# A helical minibinder against an MBT domain-containing protein

This site poses a problem of mixed chemistry. Aromatic rings, prolines and aliphatic side chains lie among charged residues and backbone polar groups, so a binder has to cover greasy surface without burying polar atoms that lack partners. The target is MBT domain-containing protein 1-like from Clupeocephala, possibly a single domain of it. Every structure and every effect on binding described here is computed, not measured.

Target sequence: YSNLPFRWFEYLKESKSLAAPVNLFNKEVPNHRFCPGMKLEAVDLMEPRLVCVATVTRIVHRLLRIHFDGWEDEYDQWVDCESPDLYPVGWCQLTGYQLQPPAVTAGSRELQSASKQRKKSQQYKGQKK

Starting design: PSMKERVEILEELLEELKKKGKLSIHRVERYEYALRAARIAIEKGFAKTAEEVLPGSGMSDDEAETYIRQMVEVTLNMITRVFAKALQ

The predicted pose of the binder on its target:
Amino acid sequence: YSNLPFRWFEYLKESKSLAAPVNLFNKEVPNHRFCPGMKLEAVDLMEPRLVCVATVTRIVHRLLRIHFDGWEDEYDQWVDCESPDLYPVGWCQLTGYQLQPPAVTAGSRELQSASKQRKKSQQYKGQKK
Amino acid sequence: PSMKERVEILEELLEELKKKGKLSIHRVERYEYALRAARIAIEKGFAKTAEEVLPGSGMSDDEAETYIRQMVEVTLNMITRVFAKALQ
């Protein structure tokens, strides 16, 4: 009906409404204390049955670059600092969930993947009981 | 609620969300391990748990006990956040 361009603040005034505050859309960056070089235990998002020894290698605001110790950098992943797939050192020992240690021998990617898959299967059967 | 009550509530919610297919099979497995470990740590006490979980850590007895208590608290908070999201 109207040929006039839409004007947000005229619409808010006419409707007696408030705009949502800008800071609701761009939530504050958490004041996390992660630093490069810190160790933790992390879920491998490409193989989510596995929890691995990992290192924080980069930080961009709330985003953490997670490197799996002993693996190639191509397996690194970006995660949020509040990701539920990051655990403190000792978490697997506390919970009994199997921890994948640092890779120590550079085999083929296929062989190492099969080894991780085999270890997870064995852990699952034993821990369920 | 007490930590014990939190564990009990989360155990019930885990079963409900598992039956509804709201959680991945791997996350269900990890949370089953985590909640069982939390229950044992609460019953046994965090100091005793630290002796079993953190031998050779170099921490004082008080530091190690605090470390275990913090791990349990962080774990329960993390599971709660995941469940709150899954109930949406």

The 88-residue binder docks mainly through helices 2 and 4. Helix 2 runs from the target's Pro48 and Arg49 to its Thr95 and Tyr97, while helix 4 follows the target loop from Glu82 to Gly90 and reaches Trp91 in the adjoining helix. All swaps are in the binder, and each trial is compared with the parent sequence, meaning the best design so far.

## Helices 2 and 4 around the target's aromatic residues

Trial 1 combines Tyr31Leu and Ala37Lys in helix 2. Tyr31 only grazes the target's Pro84 and Tyr87, and Ala37 rests against its Thr95. The pair is computed to be strongly unfavorable. No reliable bound arrangement emerges, so there are no new contacts to read. A long, charged lysine may fit poorly where a methyl group sat, but losing the tyrosine could also matter.

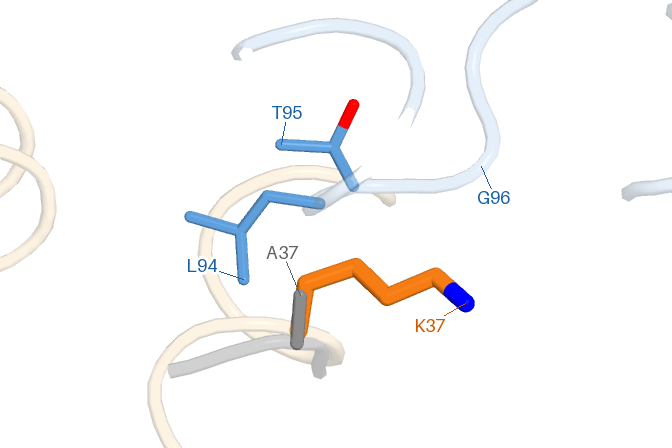
Ala37Lys near the target's Leu94, Thr95 and Gly96, with the variant laid onto the earlier design's pose (old side chain gray, new one orange, target residues blue). The close-ups each come from a single predicted structure, whose polar contacts are dashed; the discussion ignores those that don't recur across predictions.

Trial 2 makes Glu29Gln and Thr75Val. Glu29 lies against the target's Tyr97, and Thr75 hydrogen-bonds to its Trp91. The variant comes out behind in the prediction. Both new residues make only glancing contact, and the binder's Arg30 loses a hydrogen bond to the target's Tyr87. Valine has threonine's shape without its hydroxyl, so the missing bond to Trp91 is a plausible cost, though neither swap is isolated.

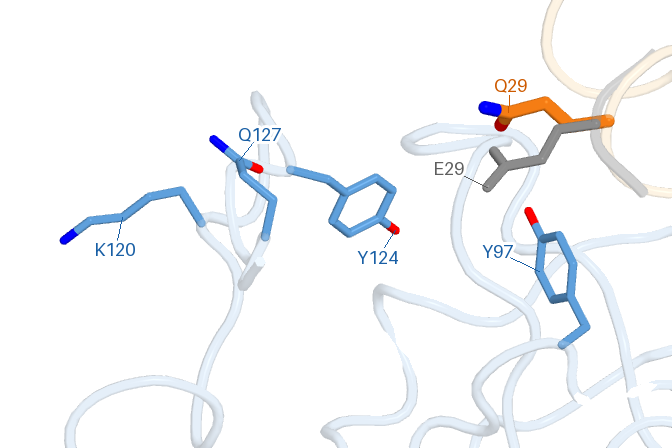
Glu29Gln, with the target's Tyr97, Lys120, Tyr124 and Gln127.

Trial 3 tests Met71Ile in helix 4, where methionine spreads across the target's Pro88, Gly90, Trp91 and Leu94. Predicted binding is essentially unchanged, and the parent sequence stays. Isoleucine keeps only Pro88 and Leu94, which suggests that a shorter hydrophobic side chain covers enough of this patch.

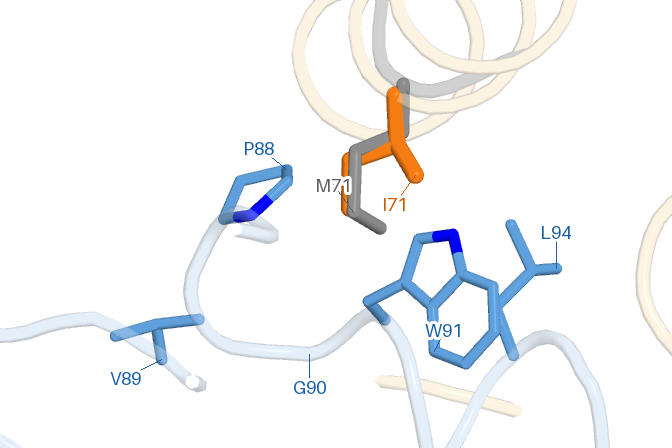
Met71Ile among the target's Pro88, Val89, Gly90, Trp91 and Leu94.

Trial 4 pairs Arg30Met with Met71Gln. Met71 covers the patch just described. Arg30 lies against the target's Val43, Tyr87, Trp91 and Tyr97, forms a salt bridge with Asp85, and hydrogen-bonds to Tyr87 and the Pro48 backbone. These swaps are predicted to impair binding. Met30 retains only the packing on Val43 and Tyr97, while Gln71 touches Pro88 and Leu94 and adds a hydrogen bond to the target's Val89 backbone. Losing arginine's polar network is the likelier cause, although a polar residue at 71 may contribute.

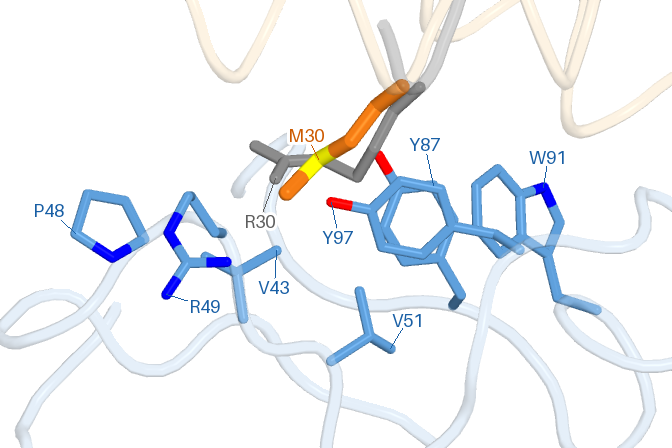
Arg30Met, with target residues including Val43, Pro48, Tyr87, Trp91 and Tyr97.

## The Pro48 loop, the Trp91 helix and positions beyond the interface

Trial 5 introduces His26Phe and Ala34Phe. His26 sits against the target's Pro48 and Arg49, and Ala34 hardly reaches its Trp91 and Thr95. This combination is computed to be favorable and becomes the parent sequence. Phe26 keeps the histidine's partners, Phe34 packs against Trp91 and Thr95, and the binder's Thr75 now packs against Trp91 too. The larger ring at 34 probably fills space beside the tryptophan, but this trial cannot divide the credit.

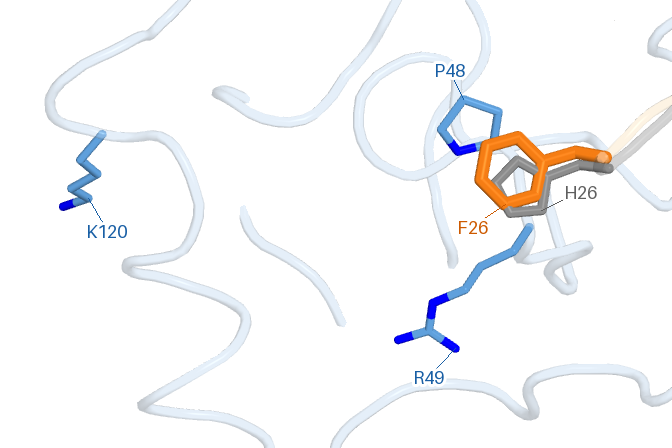
His26Phe beside the target's Pro48, Arg49 and Lys120.

Trial 6 applies Phe34Ala and Lys48Glu. Phe34 covers the target's Trp91 and Thr95, whereas the binder's Lys48, in helix 3, has no lasting contact with the target. In the prediction, the variant falls behind. Ala34 touches only Trp91, Thr75 stops packing on that ring, and Glu48 remains out of contact. This fits a useful role for Phe34, with the charge reversal as a possible second cause.

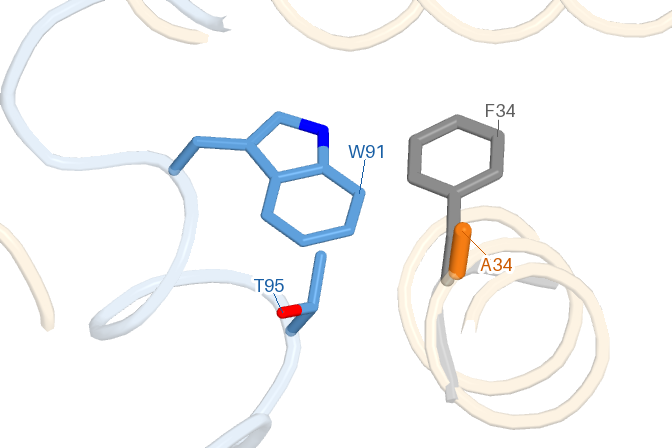
Phe34Ala, with the target's Trp91 and Thr95.

Trial 7 is Glu12Lys, at a helix 1 position that makes no steady contact with the target. The swap is predicted to improve binding and is carried forward. Lysine makes no steady contact either, so the interface contacts do not explain the gain. An effect on overall charge or on the binder's own fold is conceivable.

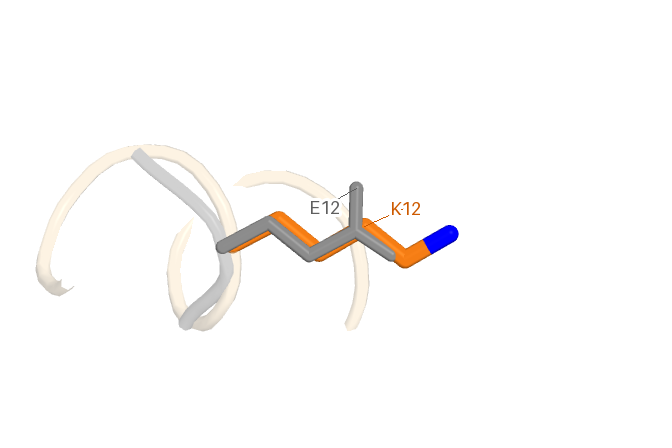
Glu12Lys, with no target residue close enough to be drawn.

Trial 8 tries Phe26Asp, replacing the ring that lies on the target's Pro48 and Arg49. The prediction comes out about level, so Phe26 stays. Aspartate touches the same two residues, without a salt bridge to the arginine. Position 26 apparently does not need a ring, which points to Phe34 as the likelier source of the gain in trial 5.

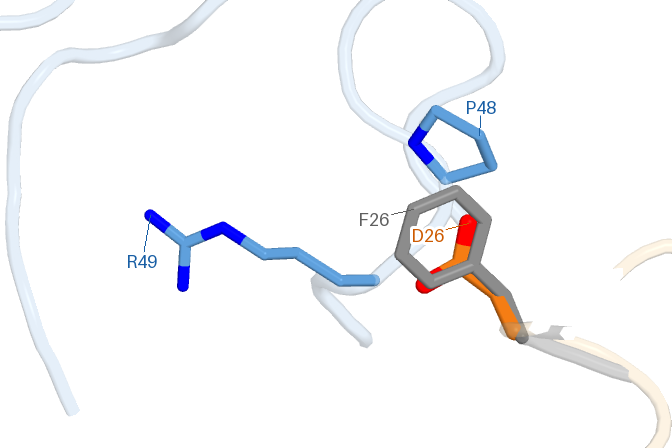
Phe26Asp next to the target's Pro48 and Arg49.

Trial 9 makes Ile25Pro, at a helix 2 residue with no persistent target contact. The swap is computed to be roughly neutral and is not kept. Proline also stays clear of the target. It usually disrupts helices, but is probably tolerated here because it falls near the start of one, where a backbone NH is not needed for helical hydrogen bonding.

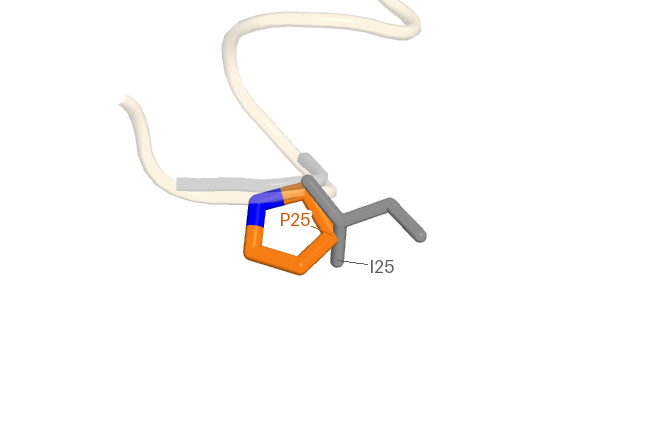
Ile25Pro, with no target residue near enough to show.

## The Tyr97 edge and the helix 4 face

Trial 10 joins Glu29Pro with Tyr33Trp. Glu29 leans on the target's Tyr97, and Tyr33 covers its Thr95, Gly96 and Tyr97. Together they are computed to be unfavorable. Trp33 keeps all three partners and the binder's Tyr67 gains packing on the target's Val89, but Pro29 loses hold of Tyr97. That loss, or strain from a proline further into the helix, may be responsible. The tryptophan's own effect is unresolved.

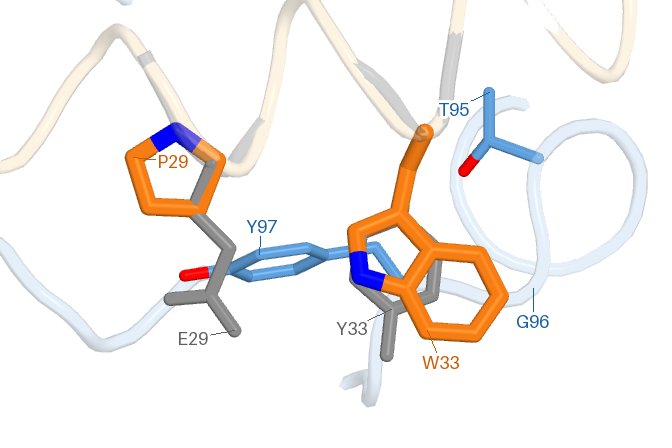
Tyr33Trp and Glu29Pro, with the target's Thr95, Gly96 and Tyr97.

Trial 11 combines Phe26Asp with Thr75Asp. Phe26 contacts the target's Pro48 and Arg49, while Thr75 both packs against and hydrogen-bonds to its Trp91. The prediction puts this variant behind the parent sequence. Asp26 keeps its neighbors and Asp75 keeps the hydrogen bond, but positions 75 and 34 both stop packing on Trp91, which Arg30 now touches. Since Phe26Asp alone changes little, Thr75Asp is the probable cause. A carboxylate is likely costly to bury in this largely nonpolar spot, even with a hydrogen bond.

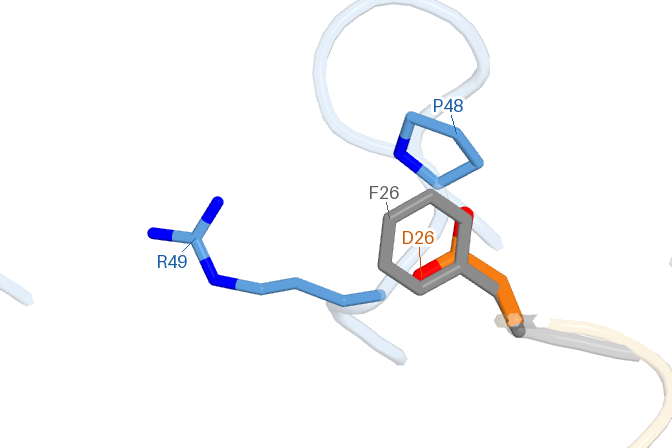
Phe26Asp, with the target's Pro48 and Arg49.

Trial 12 brings together Phe34Ala and Thr75Asp, changing two residues that pack on the target's Trp91. Phe34 also covers Thr95, and Thr75 supplies a hydrogen bond. The pair is predicted to impair binding. Ala34 only brushes its former partners, and Asp75 retains just the hydrogen bond. The binder's Arg30, Met78 and Arg81 gain packing on the target's Trp91, Ser83 and Glu82, respectively, but this apparently does not replace the close fit around the tryptophan.

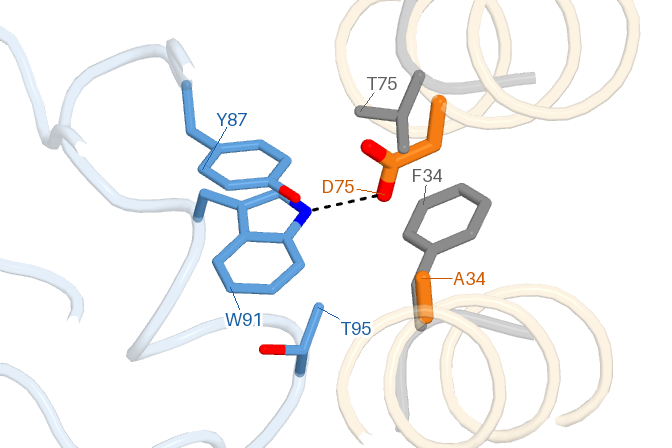
Thr75Asp and Phe34Ala around the target's Tyr87, Trp91 and Thr95.

Trial 13 tests Met78Leu, where methionine rests on the target's Pro84. Computed binding barely moves, and methionine is retained. Leucine touches both Pro84 and Tyr87, so either of these similarly sized hydrophobic side chains seems adequate.

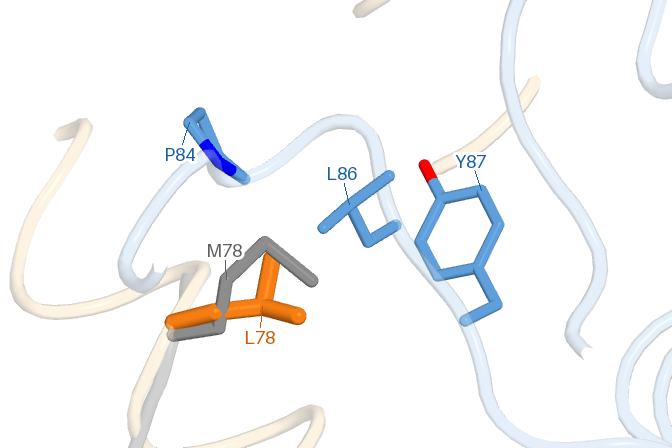
Met78Leu near the target's Pro84, Leu86 and Tyr87.

## The center of helix 2 and the surrounding positions

Trial 14 makes Arg30Phe and Val53Ser. Arg30 holds its polar links to the target's Asp85, Tyr87 and Pro48 backbone while packing on Val43, Tyr87 and Tyr97. Val53, in helix 3, lies against the target's Gln93 and Leu94. The variant comes out far behind in the prediction. Phe30 contacts Val43, Val51 and Tyr97 but makes none of the polar links, Ser53 scarcely reaches its partners, and Thr75 loses its packing on Trp91. As in trial 4, a hydrophobic side chain seems unable to stand in for arginine, and the thinner contact at 53 may add to the cost.

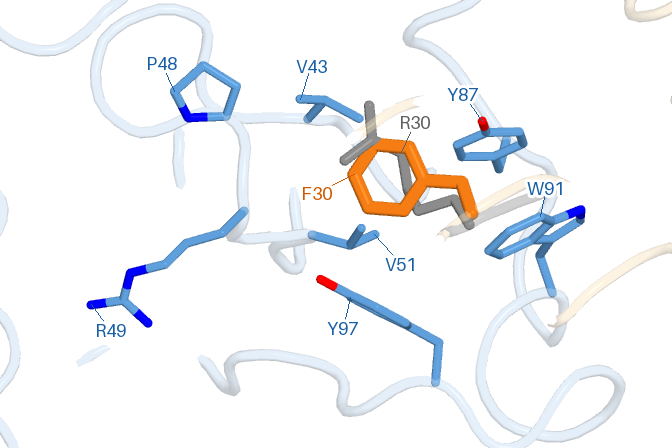
Arg30Phe, with target residues including Val43, Pro48, Val51, Tyr87 and Tyr97.

Trial 15 pairs Phe34Ser with Ala37Gln. Both old residues touch the target's Thr95, and Phe34 also covers its Trp91. These swaps are predicted to impair binding severely. Ser34 makes only faint contact, although Gln37 still meets Thr95. Elsewhere, Tyr33 loses Thr95, Thr75 loses its packing on Trp91, and Arg30 gains contact with Trp91 but loses its hydrogen bond to Tyr87. Removing bulk at 34 while adding it at 37 may unseat helix 2.

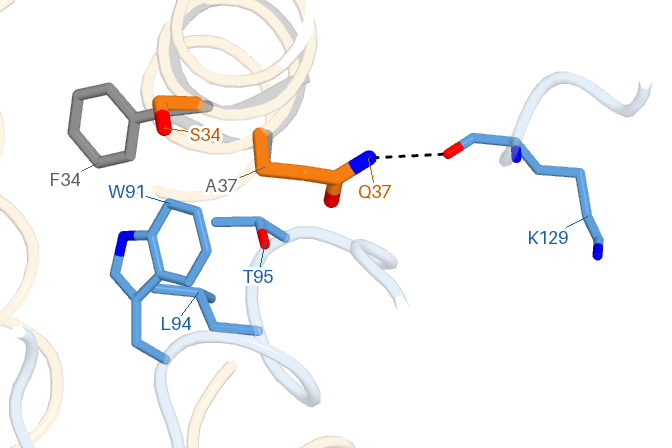
Ala37Gln and Phe34Ser near the target's Trp91, Leu94 and Thr95, with the old binder laid onto the new pose.

Trial 16 applies Lys4Met in helix 1 and the binder's Leu87Gln in helix 4. Neither old residue touches the target consistently. The variant comes out ahead in the prediction and becomes the parent sequence. The new residues also lack steady target contacts, so the interface offers no explanation, and neither swap can be credited alone.

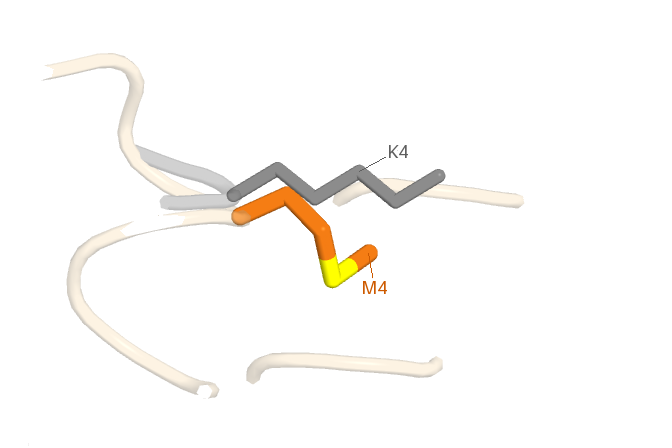
Lys4Met, with no target residue close enough to be drawn.

Trial 17 combines Tyr31His and Glu52Gln. Tyr31 skims the target's Pro84 and Tyr87, and Glu52, in helix 3, skims its Gln93. The pair is computed to be unfavorable. His31 has no steady target contact, while Gln52 still brushes Gln93. Such small contact changes explain little, though tyrosine may support the binder's own packing.

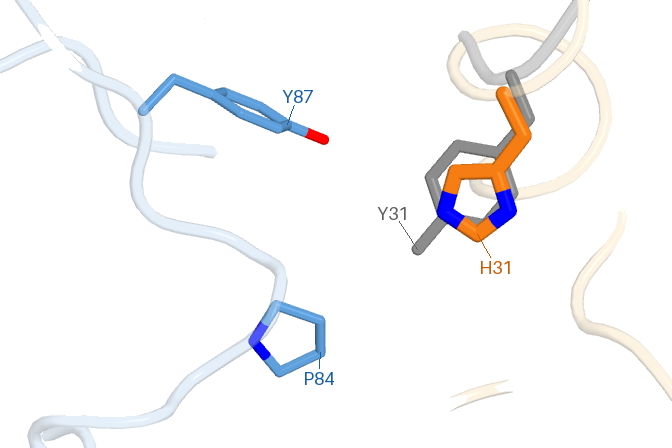
Tyr31His beside the target's Pro84 and Tyr87.

## The complete interface

The best design is the variant from trial 16, which carries Lys4Met, Glu12Lys, His26Phe, Ala34Phe and Leu87Gln. It comes out far ahead of the starting design in the prediction, and its interface is modelled with confidence.

Final design: PSMMERVEILEKLLEELKKKGKLSIFRVERYEYFLRAARIAIEKGFAKTAEEVLPGSGMSDDEAETYIRQMVEVTLNMITRVFAKAQQ

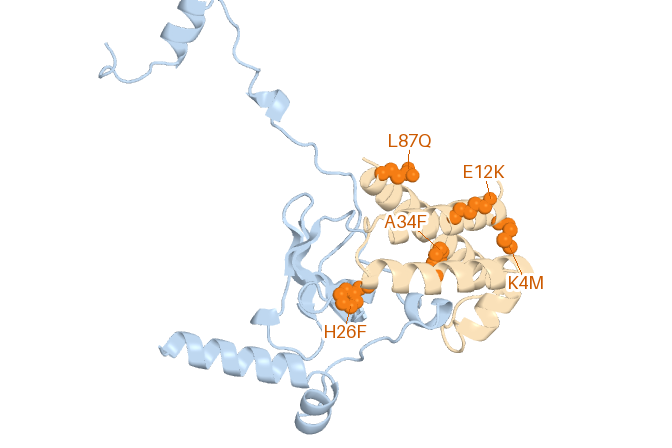
The whole final complex, with the target pale blue, the binder pale orange and the side chains that differ from the start as orange spheres.

The predictions favor a binder that packs closely around the target's Trp91 while satisfying the polar groups nearby. That means a large aromatic side chain such as phenylalanine at binder position 34, a small neutral hydrogen-bonding one such as threonine at 75, and arginine at 30 to link the target's Asp85, Tyr87 and Pro48 backbone. This reading rests mostly on paired swaps.

Around that core, the favored design keeps Ala37 against the target's Thr95, Glu29 and Tyr33 against Tyr97, and Val53 against Leu94, along with Tyr31 at the margin. Hydrophobic side chains suit the proline-containing loop, with methionine or isoleucine at 71 and methionine or leucine at 78, while position 26 accepts quite different chemistry. The binder's Arg27 salt bridge to Asp85 and its Tyr67 and Arg81 hydrogen bonds to the target backbone persist but are untested. Lys12 and the Met4 and Gln87 pair are favored for reasons the contacts do not reveal.

The predictions argue against hydrophobic replacements for Arg30, small residues at 34, and aspartate or valine at 75. Proline at 29 is also suspect, as are long side chains at 37, which appear only in variants computed to be strongly unfavorable.